# Nanobody design against a MaoC-like protein

The target is a MaoC-like protein from Pseudomonadota.

Target sequence: MSEQIWFEDFEPGRVLESPPRRITVEDIDRYAALTGEDHPVHMDEEFARAAGFRGRIAHGLFALALVEGLKARMGGFDRSVIASLGWDKVRFLAPLEPGDEVRLRLELVEKRPSSKPGRGVATERGSLVKADGTVVVTGDHAIILLNRPG

Starting nanobody, numbered sequentially along the chain: QVQLVESGGGVVQTGDSLMLSCTVSGHTSGIIASGWFRQTPRKQREFVAAINGNTGKTIYGNSVKGRFTVSRDNAKNMVYLRMNSLKPEDTAVYFCAVLKIPGNPGDFGNLLVYWGQGTQVTVSS

The predicted pose of the binder on its target:
């Protein structure tokens, strides 16, 4: 069982990292099928190359969704987080391509107690980072964290 | 924010040539590629040709390479497709498309694709 990060354990300044994940063409196909977003830069190799990319690129929002998926794979938040309050300052900084290996870099930024008992609000900064250090997407995520149970 | 209007379609014979035009208007800054796709009722949309907005390099679909030429006239905001040696399998609705970066350079957010309404090309035996 992964060690949970309860409100009390959330230490601003701490950085956590996920295991890696390799991106595939199948990932792009599945995201397009699921969401209906089939823009040619994601679906057509020749059009993507004409635009200056090496080939098809993943959807920006898939890269952001992957931040949450990799957080789940990292562990520690499956029982302590009860809600997402939203994302701020989301920036898409580099293309995500098939064959890329990525990790989540999760910085614990700040926290404050909630007016409701047993919980607080925390802000984390998630970055999807390629093996060479390139940041694909970054954003601030506000979450409700439970206090450690008695 | 970007409007595209195709023209030049029609009915031609096998072996003929035809030139399609696409007028690009509106907020045209940030266009990084322009091109052509085609569609028949029974097939998914097929890439035909595109031209890079920065370098001018062209790329063609395998079925049209050597027969079709894509070009731009920046002064007129036009994109062209010259189609030579037309075959019955080239019969389709042809769509102009542009790819635009919506934000500041280096921002790889959701890229925007704009489409025209299409123009019919019919190649008779």
């Amino acid at each position: 069982m992964s060690e949970q990060i309860w409100f009390e354990d959330f230490e601003p300044g701490r950085v956590l990292e996920s295991p890696p994940r390799r991106i595939t063409v199948e990932d792009i196909d599945r995201y397009a099928a699921l969401t209906g977003e089939d823009h040619p830069v994601h679906m057509d190799e020749e059009f993507a190359r004409a635009a200056g990319f090496r080939g098809r690129i993943a959807h920006g929002l898939f890269a952001l969704a992957l931040v949450e998926g990799l957080k789940a794979r990292m562990g520690g938040f499956d029982r302590s987080v009860i809600a997402s309050l939203g994302w701020d300052k989301v920036r898409f900084l580099a293309p995500l391509e098939p064959g890329d290996e990525v990790r989540l870099r999760l910085e614990l930024v700040e926290k404050r107690p909630s007016s409701k008992p047993g919980r607080g609000v925390a802000t984390e900064r998630g970055s999807l980072v390629k093996a060479d250090g390139t940041v694909v997407v970054t954003g601030d995520h506000a979450i409700i964290l439970l206090n450690r149970p008695g | 924010q970007v409007q595209l209007v195709e023209s030049g379609g029609g009915v031609v014979q096998t072996g003929d040539s035809l030139m399609l035009s696409c007028t690009v208007s509106g907020h045209t800054s940030g266009i990084i590629a322009s091109g052509w796709f085609r569609q028949t009722p029974r097939k998914q949309r097929e890439f035909v040709a595109a031209i890079n907005g920065n370098t001018g390099k062209t790329i063609y679909g395998n079925s049209v390479k050597g027969r079709f030429t894509v070009s731009r006239d920046n002064a007129k905001n036009m994109v062209y497709l010259r189609m030579n040696s037309l075959k019955p399998e080239d019969t389709a609705v042809y769509f102009c498309a542009v790819l635009k970066i919506p934000g500041n350079p280096g921002d790889f957010g959701n890229l925007l694709v704009y489409w025209g309404q299409g123009t019919q090309v019919t190649v008779s035996s």

All structures and binding effects here are computed predictions, not measurements.

## 1. N52S and F108I

Would this double mutant be expected to bind less well than the starting design?

Result: Yes, weaker binding is predicted. In CDR2, binder N52 hydrogen-bonds to the backbone of target A50. In CDR3, binder F108 rests against target F53, L93, A94 and P95 and shares a backbone hydrogen bond with target F92. The mutant has no reliable placement, and either mutation could be responsible.

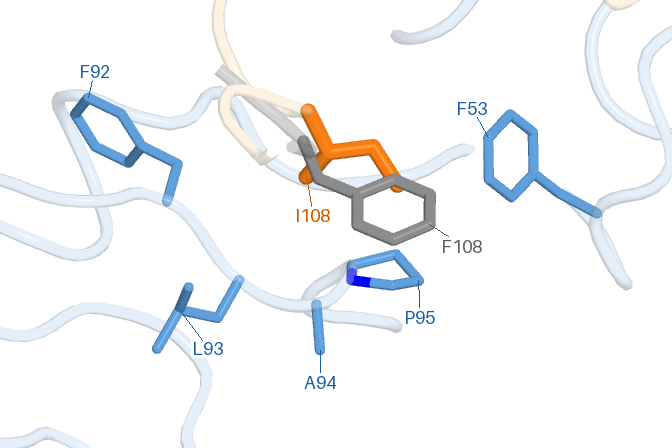
F108I beside target F53 and F92–P95, with the old side chain gray, the new one orange and target residues blue. In every panel, a dashed line is a polar contact in that particular model; the text follows the consensus of the predictions, so the two can differ.

## 2. D107W

Is the interaction likely to be reinforced by D107W?

Result: No, it is likely left about as is. At this CDR3 position, aspartate and tryptophan both merely graze target F92. The large ring apparently finds nothing more to hold, and the starting design stays.

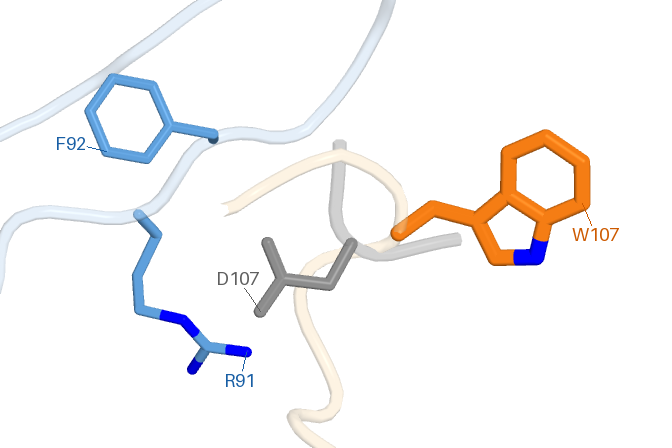
D107W with target R91 and F92.

## 3. G109I

Should the G109I mutant bind more or less avidly than the best design so far?

Result: Less avidly, by prediction. Binder G109, in CDR3, brushes target F92, while isoleucine leaves the pose uncertain. A branched side chain may crowd the loop here.

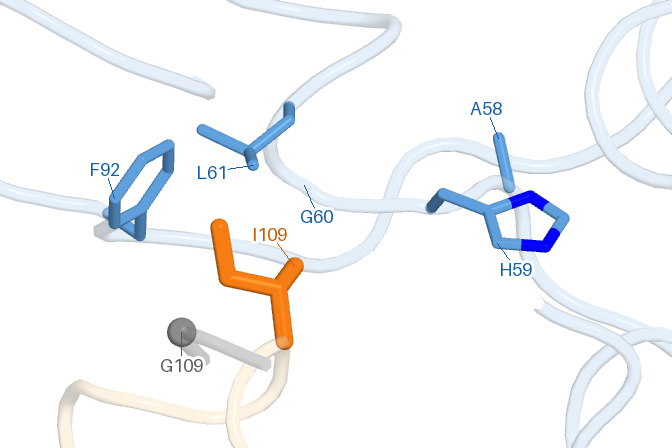
G109I with target A58–L61 and F92.

## 4. D107E

Does D107E enhance predicted binding?

Result: Yes, greatly. Aspartate only skims target F92, but glutamate forms a salt bridge with target R91, presumably because its extra methylene brings the negative charge within reach. Binder G109 also gains a backbone hydrogen bond with target F92, binder F108 reaches target I57, and binder A33 meets target F47. D107E is carried forward.

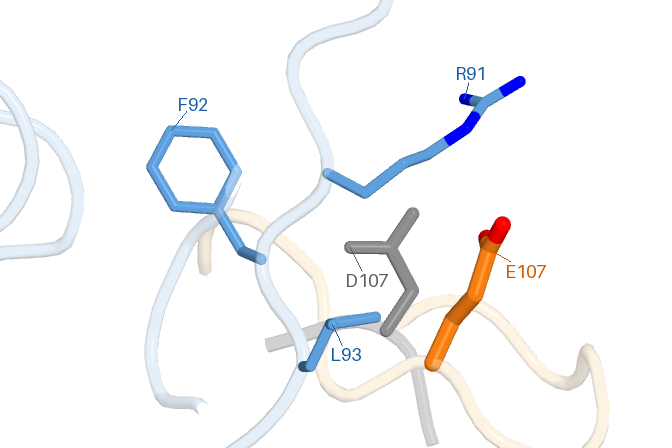
D107E with target R91, F92 and L93.

## 5. N52M

Is N52M expected to weaken or strengthen the binder's grip?

Result: It is expected to weaken it sharply. Binder N52 hydrogen-bonds to the backbone of target A50, and with methionine no dependable pose emerges. Methionine has no side-chain donor, which may explain the loss.

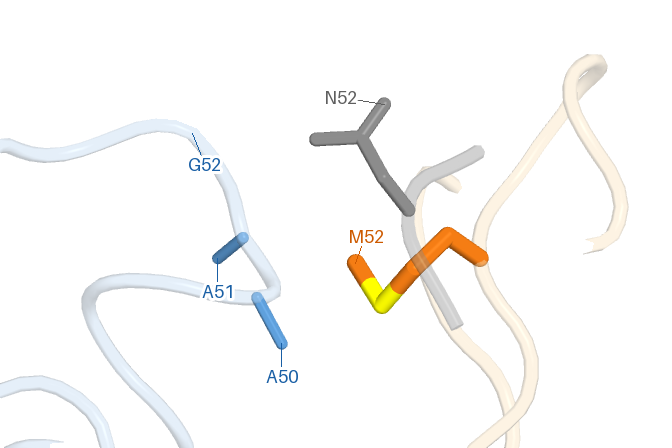
N52M with target A50, A51 and G52.

## 6. G109S

Does G109S make the binder stick better in the model?

Result: No, predicted binding is much worse. Binder G109 now shares a backbone hydrogen bond with target F92, but the serine mutant cannot be placed with confidence. Since isoleucine also fares poorly, this position probably needs glycine's minimal size or backbone freedom.

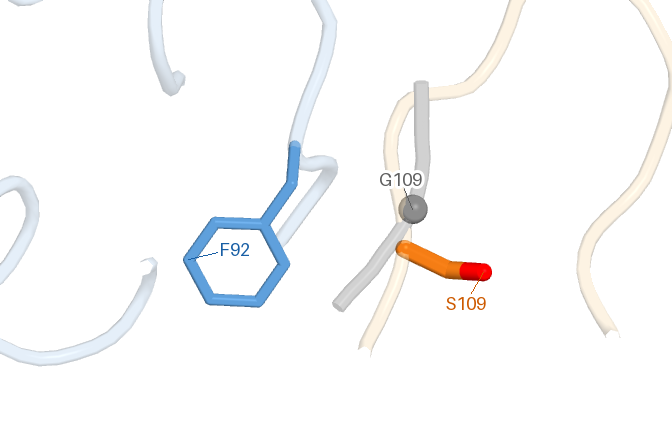
G109S with target F92.

## 7. A50Y

Would the A50Y mutant be expected to bind less well than the best design so far?

Result: Yes, far weaker binding is predicted. Binder A50, in CDR2, lightly touches target F47 and target A50. Tyrosine leaves the arrangement unresolved, suggesting that this light contact offers no room for a ring.

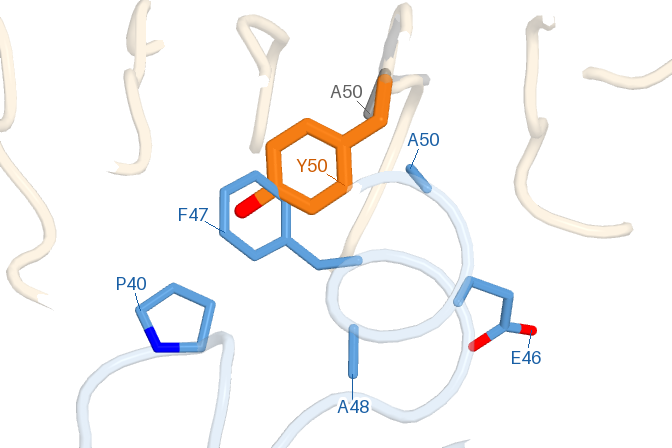
Binder A50Y laid onto the earlier design's pose, with target P40, E46, F47, A48 and A50.

## 8. E107Y

Is the interaction likely to be reinforced by E107Y?

Result: No, it is likely badly undermined. Binder E107 pairs with target R91, whereas uncharged tyrosine cannot form a salt bridge and yields no trustworthy pose. Together with aspartate and tryptophan, this suggests that both charge and reach matter.

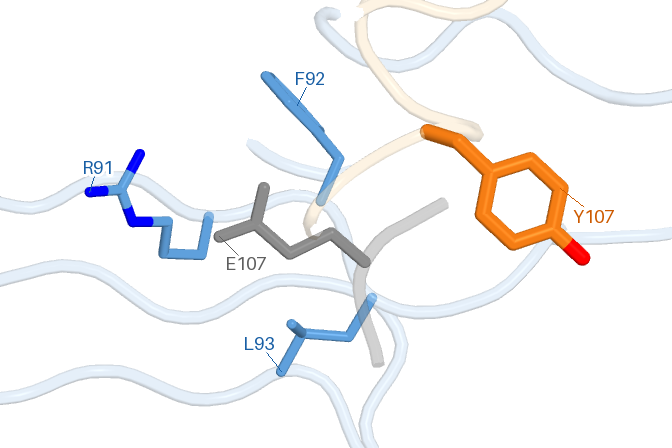
E107Y laid onto the earlier design's pose, with target R91, F92 and L93.

## 9. F108V

Should the F108V mutant bind more or less avidly than the best design so far?

Result: Far less avidly, by prediction. Binder F108 lies against target F53, I57, L93, A94 and P95, while the valine mutant's placement is doubtful. Valine may be too short for this hydrophobic patch. Like isoleucine in mutant 1, it also branches next to the backbone, which could disturb the hydrogen bond with target F92.

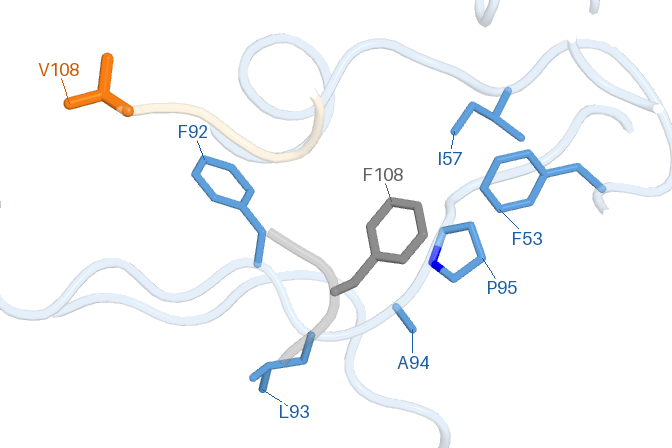
F108V laid onto the earlier design's pose, with target F53, I57 and F92–P95.

## 10. L99M

Does L99M enhance predicted binding?

Result: No, it greatly reduces it. Binder L99, in CDR3, nestles against target V41 and F47, and methionine gives no settled pose. Both side chains are hydrophobic, so leucine's compact, branched shape probably matters.

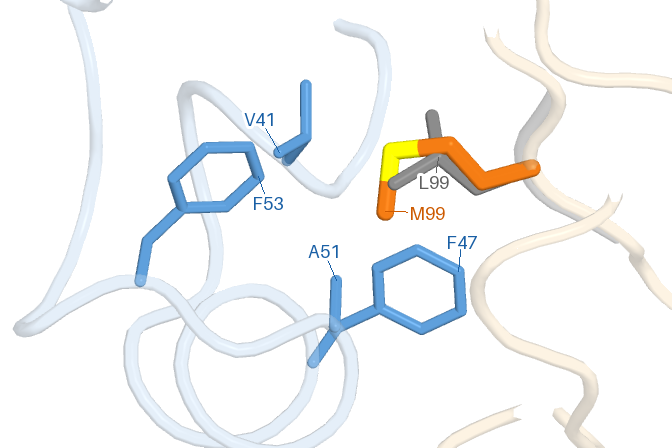
L99M with target V41, F47, A51 and F53.

## 11. I101R

Is I101R expected to weaken or strengthen the binder's grip?

Result: It is expected to weaken it considerably. Neither isoleucine nor arginine at this CDR3 position keeps a steady contact with the target. Binder A33 loses touch with target F47, but the contacts hardly explain so large a drop.

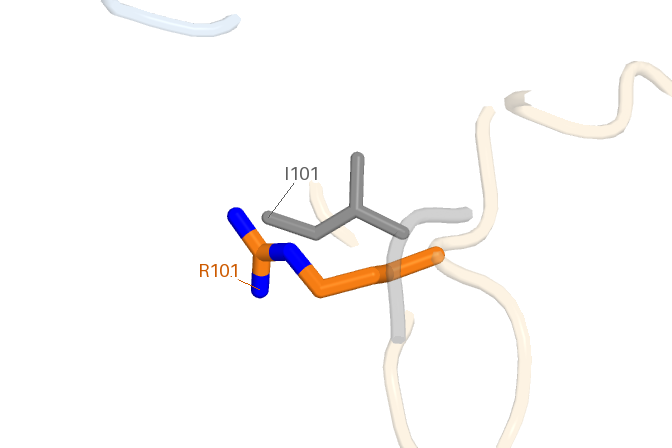
I101R, with no target residue close enough to draw.

## 12. I32Y and F108Y

Do I32Y and F108Y together make the binder stick better in the model?

Result: No, predicted binding is much worse. Binder I32, in CDR1, leans on target A51 and F53, and binder F108 covers the neighboring hydrophobic patch. With two tyrosines the pose becomes unreliable. Added bulk or a buried hydroxyl could be the cause, but neither mutation is tested alone.

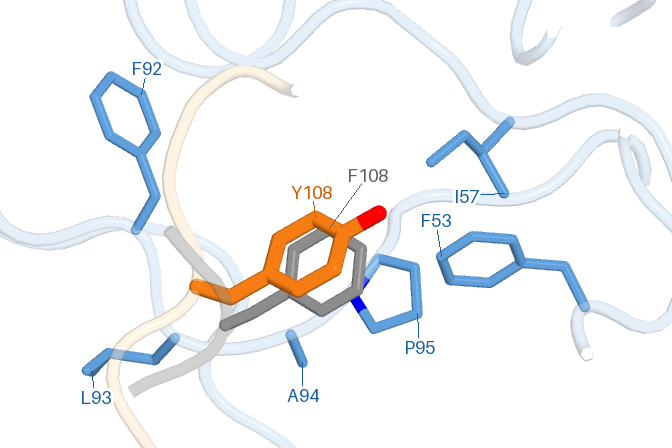
F108Y with target F53, I57 and F92–P95.

## 13. P102V and F108L

Would this double mutant be expected to bind less well than the best design so far?

Result: No, better binding is predicted. Binder position 102, in CDR3, has no lasting target contact as proline or valine. Binder L108 gives up target I57 but keeps F53, L93, A94 and P95, and its backbone now hydrogen-bonds to target L93 as well as F92. Binder E107 also gains contact with target L93. Meanwhile, binder I32 and L111 lose target F53, and binder A33 loses target F47.

Leucine may let the backbones pair more closely, or removing proline may relax the loop. The credit cannot be divided, and both mutations are carried forward.

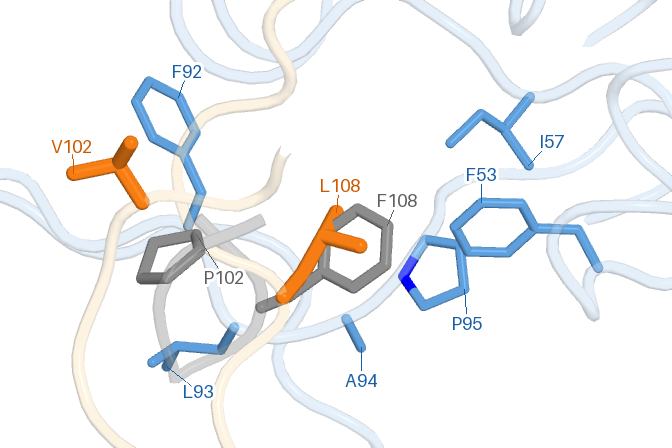
F108L and P102V with target F53, I57 and F92–P95.

## 14. G35L

Is the interaction likely to be reinforced by G35L?

Result: No, it is likely severely undermined. Binder G35, in CDR1, just reaches target F47, and leucine leaves no convincing pose. As with binder A50, a small residue may be needed to leave space for that target ring.

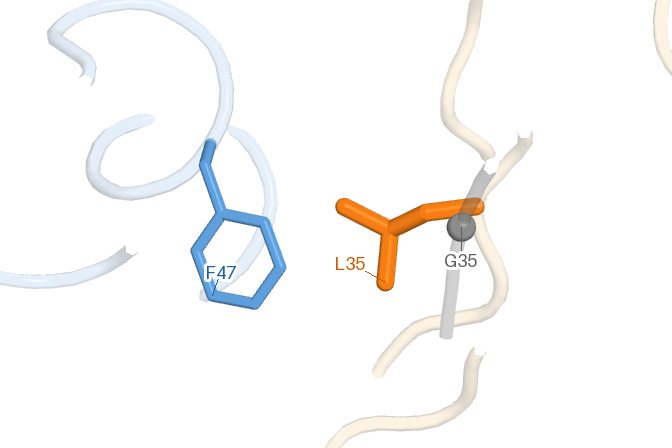
G35L with target F47.

## 15. N110Y and L111N

Should this double mutant bind more or less avidly than the best design so far?

Result: Far less avidly, by prediction. In CDR3, binder N110 sits against target F92, and binder L111 against target V41 and I57. The mutant finds no secure position. A polar asparagine plausibly suits those hydrophobic partners poorly, but the tyrosine could also be responsible.

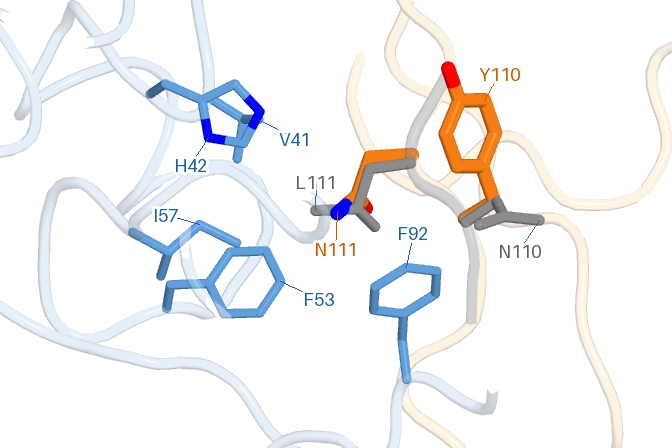
L111N and N110Y with target V41, H42, F53, I57 and F92.

## 16. I101R

Does I101R enhance predicted binding now that P102V and F108L are present?

Result: Yes, predicted binding improves. Binder position 101 still makes no steady target contact with either side chain, but binder L111 regains target F53. The contrast with mutant 11 suggests an indirect effect that depends on the rest of the loop, though the contacts do not establish how. I101R is carried forward.

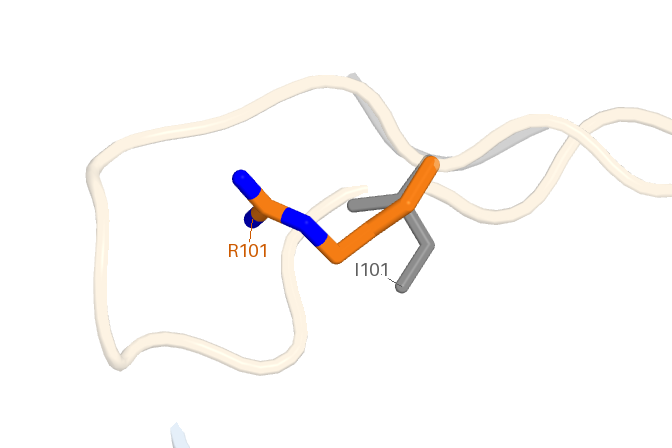
I101R, with no target residue near enough to show.

## The final design

The best design overall carries I101R, P102V, D107E and F108L. It is predicted to bind far better than the starting design, with a confidently modelled interface.

Final sequence: QVQLVESGGGVVQTGDSLMLSCTVSGHTSGIIASGWFRQTPRKQREFVAAINGNTGKTIYGNSVKGRFTVSRDNAKNMVYLRMNSLKPEDTAVYFCAVLKRVGNPGELGNLLVYWGQGTQVTVSS

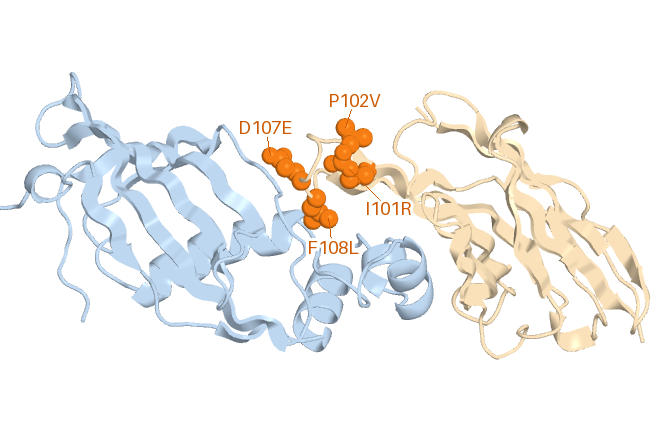
The final complex, with the target pale blue, the binder pale orange and side chains that differ from the start as orange spheres.

## What this target wants

Along the target's R91–P95 loop, the predictions favor glutamate at binder 107 to reach target R91, a hydrophobic residue at binder 108, and glycine at binder 109. The backbones of the last two hydrogen-bond to that loop. Leucine at 108 does best, though it is tested only alongside V102.

Around target P40, V41, F47 and F53, the predictions favor hydrophobic cover from binder L99 and L111, with small residues at binder 35 and 50. Binder N52 supplies a hydrogen bond to the backbone of target A50. Binder A33, F37, R45, F47, I59, V113 and W115 also contact the target, but are never varied.

The predictions argue against bulk at binder 35 and 50, side chains at 109, aromatics in place of E107, valine at 108, and methionine at 52 or 99. They favor arginine at binder 101 only with V102 and L108 in place, so a mutation is best judged within the loop that carries it.